The target is 2-amino-4-hydroxy-6-hydroxymethyldihydropteridine pyrophosphokinase from Gammaproteobacteria.

Target sequence: MVRSHWLPAYIGVGSNLDSPQVQVESGMAAIAELPKTRMILRSSLYISKPLGPADQPDFINAVVATLTQLDPLKLLEYLQNIECRHGRERSEKWGPRTLDLDLLAVAGKVFNESHLTLPHPGIAERNFVLLPWQDVAPYFVVPKLGAVKDLAEKVSVKPEIRMIV

Starting minibinder sequence: MKPEIMGFIENHYKEFDTEEELAKAAFKKFLSDDDEEFEELYDEAKDDDGEFDLPKFFELLFEKVEERQ

Predicted structure:
């Protein structure tokens, strides 16, 4: 029996609540523990100003590059469980979620289902996705959109964003 | 771990019928043409059941590439 192939998968990791850098690091550690999935590279952390009203804290974002044998829907389910655990651990008062995990792409797959869109919508407009993604996979060609490095070169300079190291 | 190695995987995973062929192509690209050295690394990347573990192979390959810098 032919076993499932390993495919590259990219996950955006973000937080703007409750020590966001700690939340992002915890999210990446949780991704590294997923079944049938290996984290290969992780980006630097980036800090950016929020879009919209300025009453939000700054965001911390990163991207991880993995190899996975999971199908995209199952991988998404695991990512959603990680998000829930971070919200529940933080919330005796049912507070907001402190961690966002976005499944950005799984190889060249294109999905347009109600529960999963691949590549993730809005990639081309988000510098806090493209800059860290460029750290780990500048030559990956996002289906229908182009290479990450080319997208990162063209993306808006707003919001203000910088690498934290 | 270098983005070039991740780029190799992304660009070539469909070109080969097996993960072993992909691994050998990567070994040749980044390290050497030495078949015995490849077989040693390939065998080291097998799990306890004898199944080849592609992510482990790339981890080992990256370590050897760094050692030769």
């Amino acid at each position: 029996m032919v076993r499932s192939h390993w495919l590259p998968a990219y996950i955006g990791v973000g937080s703007n609540l409750d020590s966001p850098q700690v939340q992002v690091e915890s999210g990446m550690a949780a991704i590294a523990e997923l079944p049938k999935t290996r984290m290969i590279l992780r980006s630097s952390l980036y800090i950016s100003k929020p879009l919209g009203p300025a009453d939000q804290p700054d965001f911390i974002n990163a991207v991880v590059a993995t190899l996975t044998q999971l199908d995209p829907l199952k991988l998404l389910e695991y990512l959603q469980n990680i998000e829930c655990r971070h919200g529940r651990e933080r919330s005796e008062k049912w507070g907001p979620r402190t961690l966002d995990l976005d499944l950005l792409a799984v190889a060249g797959k294109v999905f347009n289902e109600s529960h999963l869109t691949l590549p993730h919508p809005g990639i081309a407009e988000r510098n806090f996705v493209l800059l860290p993604w460029q750290d780990v996979a500048p030559y990956f060609v996002v289906p229908k959109l182009g290479a990450v490095k080319d997208l990162a070169e063209k993306v808006s300079v707003k919001p203000e964003i910088r690498m934290i190291v | 771990m270098k983005p070039e190695i991740m780029g190799f995987i992304e660009n070539h995973y469909k070109e080969f019928d097996t993960e072993e062929e992909l691994a050998k192509a990567a070994f040749k690209k980044f390290l050497s043409d030495d078949d015995e050295e490849f077989e040693e690394l390939y065998d080291e990347a097998k799990d306890d059941d004898g199944e080849f573990d592609l992510p482990k192979f790339f981890e080992l390959l990256f370590e050897k590439v760094e050692e030769r810098q």

All structures and binding effects described here come from computation rather than measurement.

The first candidate carries Lys56→Arg in the binder's fourth helix, where the lysine only grazes target Arg38. It is predicted to bind about as tightly as the starting sequence, which remains the working design. Arginine makes the same glancing contact and keeps the positive charge, so the target probably sees little difference.

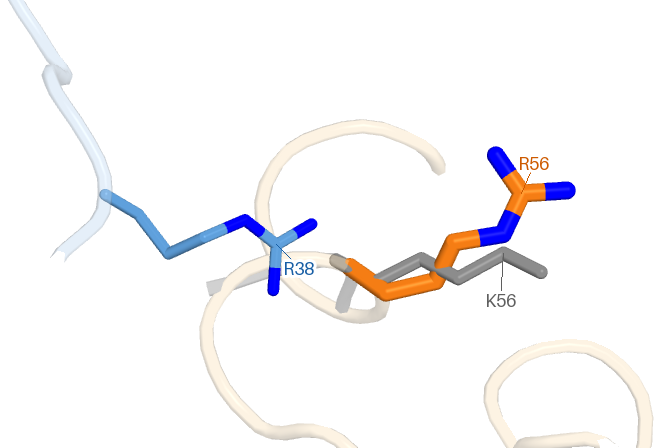
Lys56→Arg beside target Arg38, with the old side chain in gray, the new one in orange and the target in blue. Each close-up shows one of several predicted models, with close polar atoms joined by dashes; the text follows the consensus of the predictions, so the two can differ.

Glu51→Asp shortens an acidic binder loop residue that brushes target Arg3. Predicted affinity turns out essentially unchanged, and the replacement is not kept. The aspartate has no lasting contact with the target, while binder Asn11 gains a hydrogen bond to the backbone of target Tyr139. The original touch was probably too light to matter.

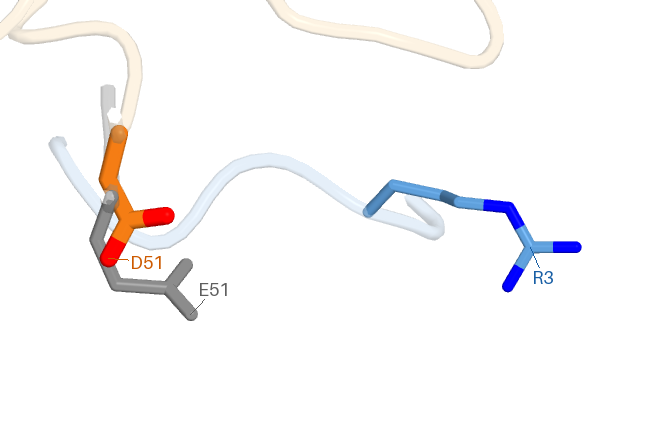
Glu51→Asp with target Arg3.

Consider Pro55→Asn in the fourth helix, where the proline rests against target Trp6, Arg38 and Leu67. Predicted affinity falls sharply, and no reliable bound arrangement emerges. Proline offers a compact nonpolar ring and restrains the backbone. A flexible, polar asparagine plausibly supplies neither the shape nor the surface that suits tryptophan and leucine neighbors.

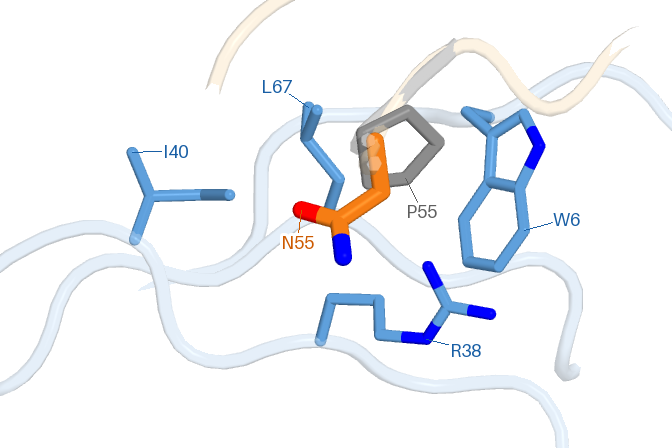
Pro55→Asn overlaid on the earlier design's pose, with target Trp6, Arg38, Ile40 and Leu67.

The next candidate combines Met1→Leu, at a binder terminus with no stable target contact, with Pro55→Asn at the same Trp6, Arg38 and Leu67 patch of the target. The pair seems to diminish modelled affinity greatly, again leaving the placement uncertain. Losing the proline was enough to do this alone, so all we learn about Leu1 is that it offers no rescue.

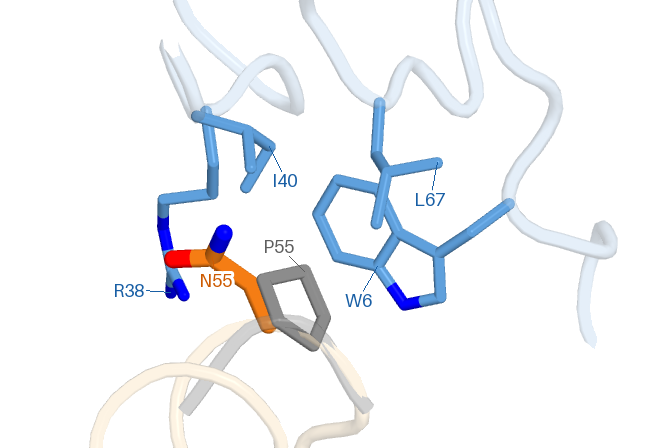
Pro55→Asn from the paired candidate, overlaid on the earlier design's pose near target Trp6, Arg38, Ile40 and Leu67.

Glu10→Lys reverses a charge in the binder's first helix. The glutamate lies against target Pro8, Tyr10 and Phe140, and hydrogen bonds to both Tyr10 and the backbone of Phe140. This candidate is predicted to bind much more loosely, and its position on the target is unresolved. A carboxylate accepts hydrogen bonds whereas lysine's amino group donates them, so the replacement probably cannot serve the same partners.

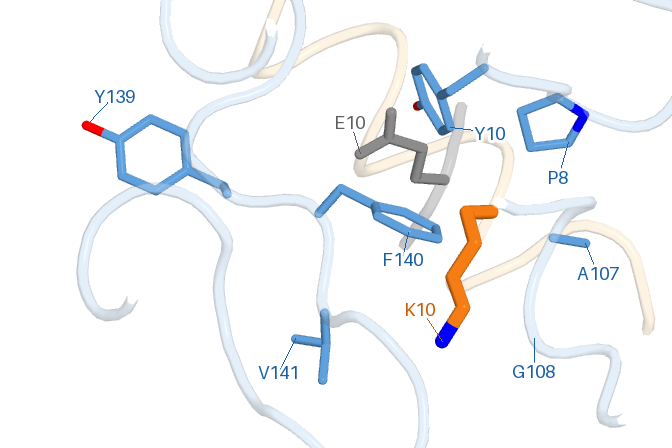
Glu10→Lys among target Pro8, Tyr10, Ala107, Gly108, Tyr139, Phe140 and Val141.

Glu19→His and Asp53→Leu arrive together. Binder Glu19, in the second helix, hydrogen bonds to the backbone of target Trp6, and binder Asp53, in a loop, forms a salt bridge with target Arg38. Predicted affinity turns out lower, with no dependable model of the complex. Leucine cannot form the salt bridge and histidine may not reproduce the hydrogen bond, but their separate costs are unknown.

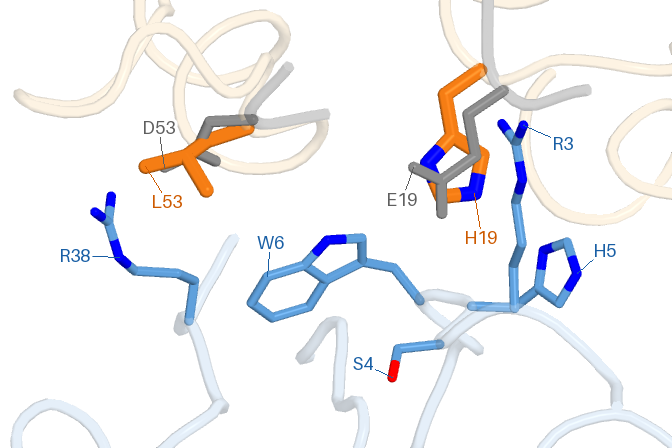
Glu19→His and Asp53→Leu with target Arg3, Ser4, His5, Trp6 and Arg38.

Now consider Pro3→Leu with Glu10→Asp, both in the first helix. The proline sits against target Pro138, and the glutamate makes the contacts around target Tyr10 just described. Predicted affinity is raised, and this candidate becomes the working design.

Binder Leu3 reaches target Val136 as well as Pro138. Binder Asp10 keeps the hydrogen bond to target Tyr10 and the packing on Phe140, but gives up Pro8 and the backbone bond. Elsewhere, binder Tyr13 bonds to the backbone of target Gly108, and binder Glu19 meets target His5. Broader nonpolar coverage and a shorter, less mobile acid are both plausible benefits, though neither replacement is tested alone.

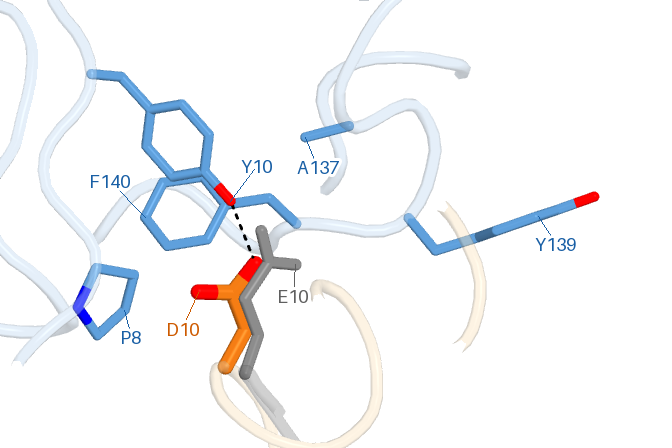
Glu10→Asp with target Pro8, Tyr10, Ala137, Tyr139 and Phe140.

Lys2→Arg alters a first-helix residue that leans on target Leu41. It seems to leave modelled affinity intact, and the working design keeps its lysine. Arginine leans on the same leucine, probably because either side chain can offer a hydrocarbon stem while holding its charge toward water.

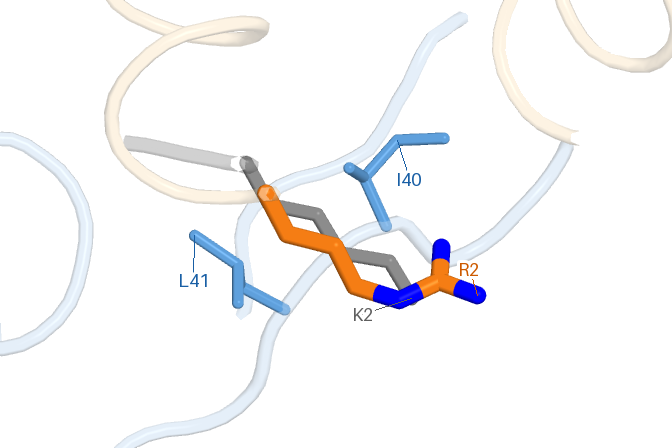
Lys2→Arg beside target Ile40 and Leu41.

Tyr13→Glu is paired with Glu19→Asp. Binder Tyr13, in a loop, covers target Leu7 and Ala107 and bonds to the Gly108 backbone, while binder Glu19 touches target His5 and bonds to the Trp6 backbone. The candidate is predicted to bind much like the working design and is not adopted.

Asp19 preserves its predecessor's contacts, but Glu13 only skims the tyrosine's partners. Binder Lys2 gains target Ile40, binder Met6 gains target Ala65 and Leu67, and binder Leu3 loses target Pro138. These shifts may offset the missing ring, which appears dispensable in this combination.

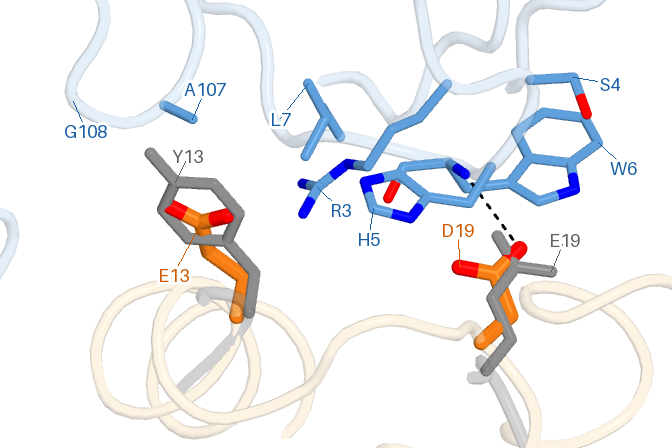
Tyr13→Glu and Glu19→Asp with target Arg3, Ser4, His5, Trp6, Leu7, Ala107 and Gly108.

Next come Asp10→Asn and Lys56→Arg. The binder's aspartate hydrogen bonds to target Tyr10 and touches Phe140, and its lysine lies at the fringe of target Arg38. Predicted affinity turns out lower, although both new residues retain those contacts. Since Lys56→Arg was neutral earlier, suspicion falls on Asn10. An uncharged amide may accept the tyrosine's hydrogen bond less strongly than a carboxylate does.

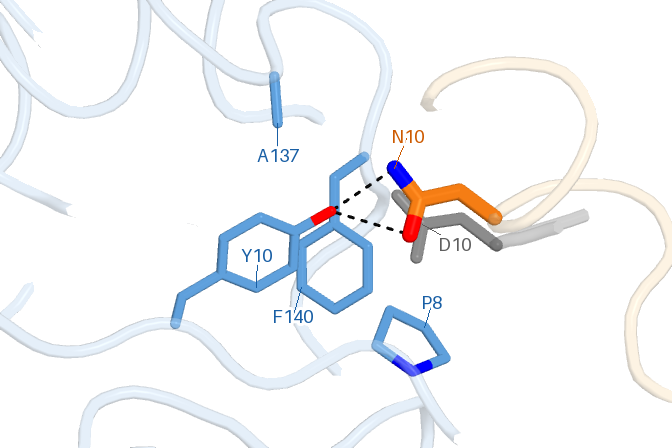
Asp10→Asn with target Pro8, Tyr10, Ala137 and Phe140.

Consider Phe62→Met in the fourth helix, where the phenylalanine has no persistent contact with the target. Predicted affinity is raised, and Met62 joins the working design. The methionine settles against Ile40 on a target strand, suggesting that a flexible nonpolar chain can reach a surface the rigid ring misses.

The effects also spread. Binder Met6 gains packing on target Ala65, and binder Glu59 forms a salt bridge with target Arg38, while binder Glu19 releases target His5 and Trp6.

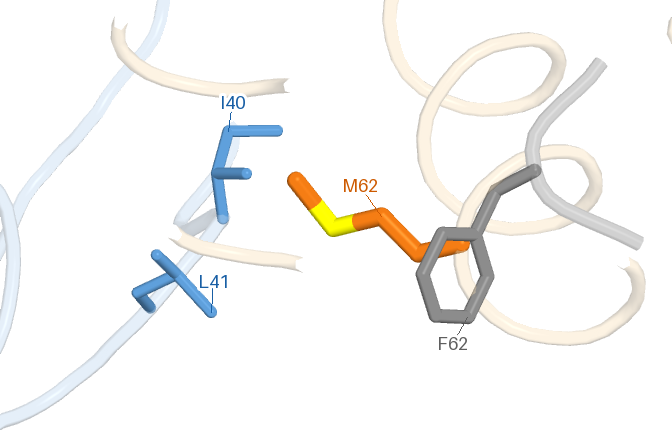
Phe62→Met beside target Ile40 and Leu41.

Asp17→Glu lengthens a binder loop residue that just reaches target Arg3, and the accompanying Glu36→Lys reverses a charge in the third helix, which has no steady target contact there. Together they seem to diminish modelled affinity severely.

Glu17 merely brushes target His5, and Lys36 finds no partner. Binder Asp10, Glu59 and Met62 lose their respective packing on target Tyr10, salt bridge to Arg38 and packing on Ile40. Meanwhile binder Leu3 gains target Leu41, and binder Glu19 returns to target His5 and Trp6. The binder may have shifted, but contacts at the replaced positions do not explain so large a drop.

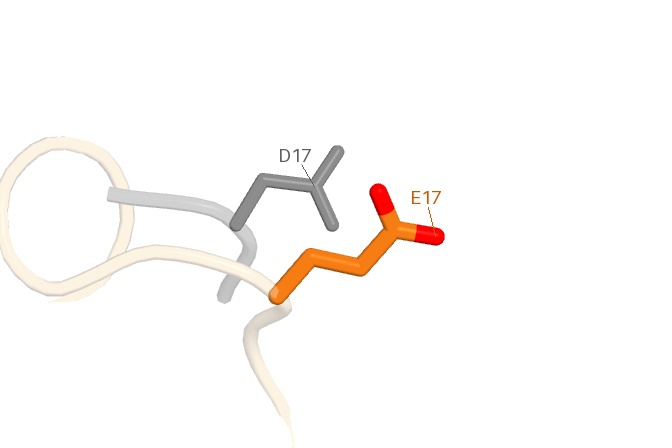
Asp17→Glu, with no target residue close enough to be drawn.

Lys56→Gln removes the charge from the binder residue that grazes target Arg38. This candidate is predicted to bind more loosely. Glutamine still grazes the arginine, but binder Asp10, Glu59 and Met62 suffer the same losses as in the previous candidate, and binder Glu19 makes the same return. Because arginine was tolerated here, a positive charge may help indirectly, perhaps by organizing nearby acidic side chains of the binder.

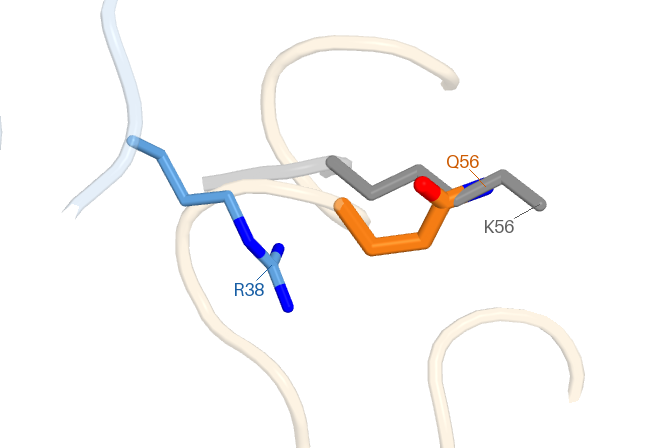
Lys56→Gln beside target Arg38.

Tyr13→Leu comes with Leu54→Gln. The binder's tyrosine now covers target Leu7, Pro8 and Ala107, and its leucine, in the fourth helix, lies against target Trp6. Predicted affinity turns out far lower. Of those partners, Leu13 keeps only Leu7, Gln54 still meets Trp6, and binder Glu59 loses its salt bridge. An earlier candidate managed without Tyr13, so placing a polar amide against the tryptophan is a reasonable suspect, though this pairing cannot establish it.

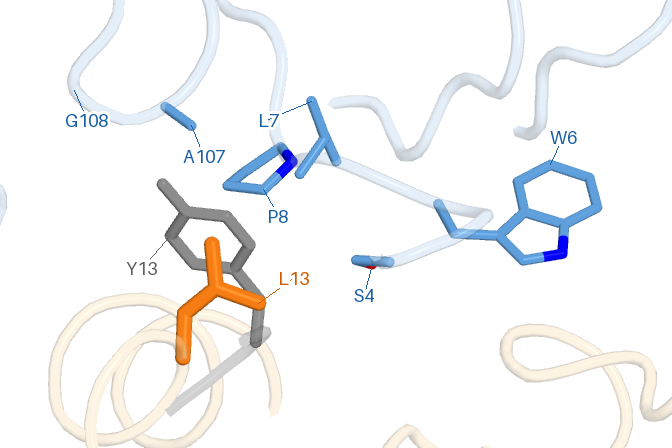
Tyr13→Leu with target Ser4, Trp6, Leu7, Pro8, Ala107 and Gly108.

Consider Asp10→Phe, which puts an aromatic ring in place of the binder acid that bonds to target Tyr10 and nestles against it and Phe140. Predicted affinity is greatly lowered. The ring touches target Pro8, Tyr10, Ala65, Leu67 and Phe140, yet it cannot make the hydrogen bond.

Binder Met6, Ile9 and Met62 also lose target Ala65, Leu67 and Ile40, respectively. New polar contacts from binder Asn11 and Glu19 evidently do not compensate. The ring probably crowds out its neighbors, a reminder that one residue can touch more of the target while the whole interface suffers.

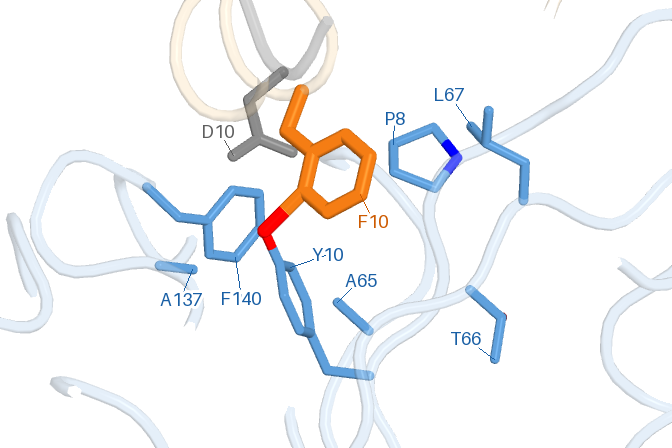
Asp10→Phe among target Pro8, Tyr10, Ala65, Thr66, Leu67, Ala137 and Phe140.

Glu59→Leu replaces the fourth-helix residue that forms a salt bridge with target Arg38. It seems to enhance modelled affinity and is carried into the working design. Leucine packs on target Ile40, the residue that binder Met62 also engages, while binder Ile9 loses touch with target Leu67. Covering this nonpolar strand surface is probably worth more than the ion pair, particularly as binder Asp53 still pairs with target Arg38.

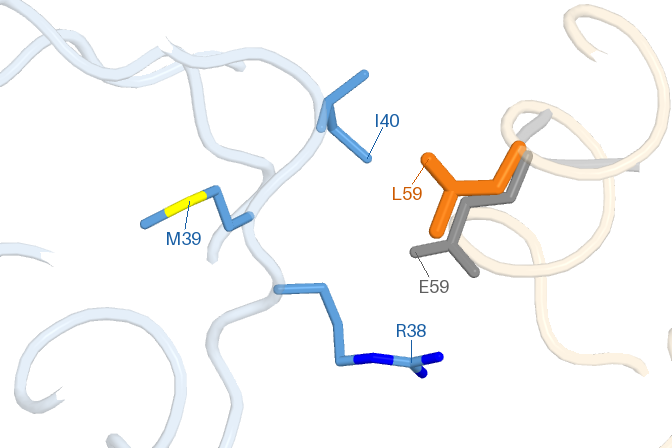
Glu59→Leu with target Arg38, Met39 and Ile40.

Glu4→Met changes a first-helix residue that rests against target Tyr139. The candidate is predicted to bind far more loosely, with no trustworthy placement on the target. A packing contact alone does not explain this, since methionine could also lie against a tyrosine. The glutamate's charge or its affinity for water may matter at this position.

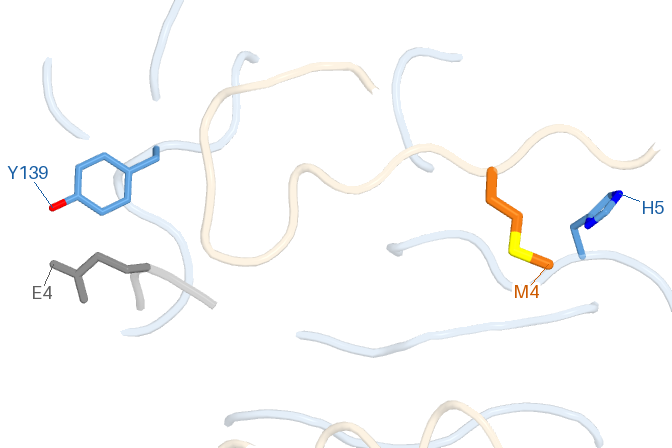
Glu4→Met overlaid on the earlier design's pose, with target His5 and Tyr139.

The best design overall carries Pro3→Leu, Glu10→Asp, Glu59→Leu and Phe62→Met. It is predicted to bind far better than the starting minibinder, and its interface is modelled with confidence.

Final sequence: MKLEIMGFIDNHYKEFDTEEELAKAAFKKFLSDDDEEFEELYDEAKDDDGEFDLPKFFLLLMEKVEERQ

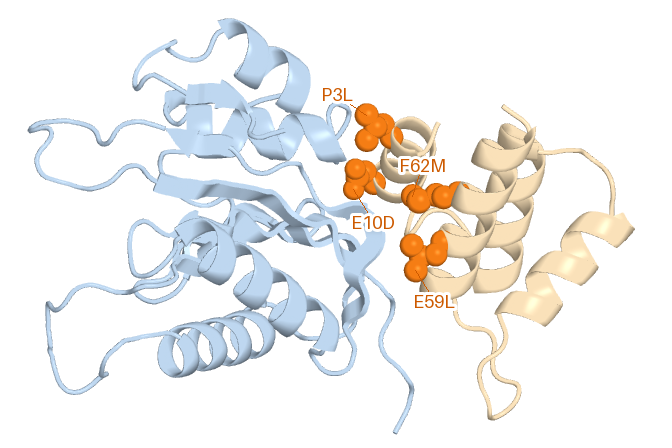
The final complex, with the target in pale blue, the binder in pale orange and the side chains that differ from the start as orange spheres.

For this target, the predictions favor nonpolar coverage of the strand bearing Ile40 and Leu41, supplied by binder Met6, Leu59 and Met62. Binder Leu3 extends the nonpolar contact to target Val136 and Pro138, although its benefit is seen only together with Asp10. Around target Trp6 and Leu67, the predictions favor keeping binder Pro55 and, less certainly, Leu54.

Binder position 10 does best with an acid that hydrogen bonds to target Tyr10, with lysine and phenylalanine strongly disfavored and asparagine doubtful. Binder Glu4 is worth retaining against target Tyr139, as is a positive residue at binder position 56. In the final model, binder Glu19 and Asp53 pair with target Arg3 and Arg38, and the backbone of binder Phe52 also bonds to target Arg3. The predictions discourage removing both of those acids, while tolerating conservative changes at binder positions 2 and 51. Above all, they favor adding hydrophobic side chains where the target offers uncovered nonpolar surface, and avoiding them where they displace the acids at binder positions 4 and 10.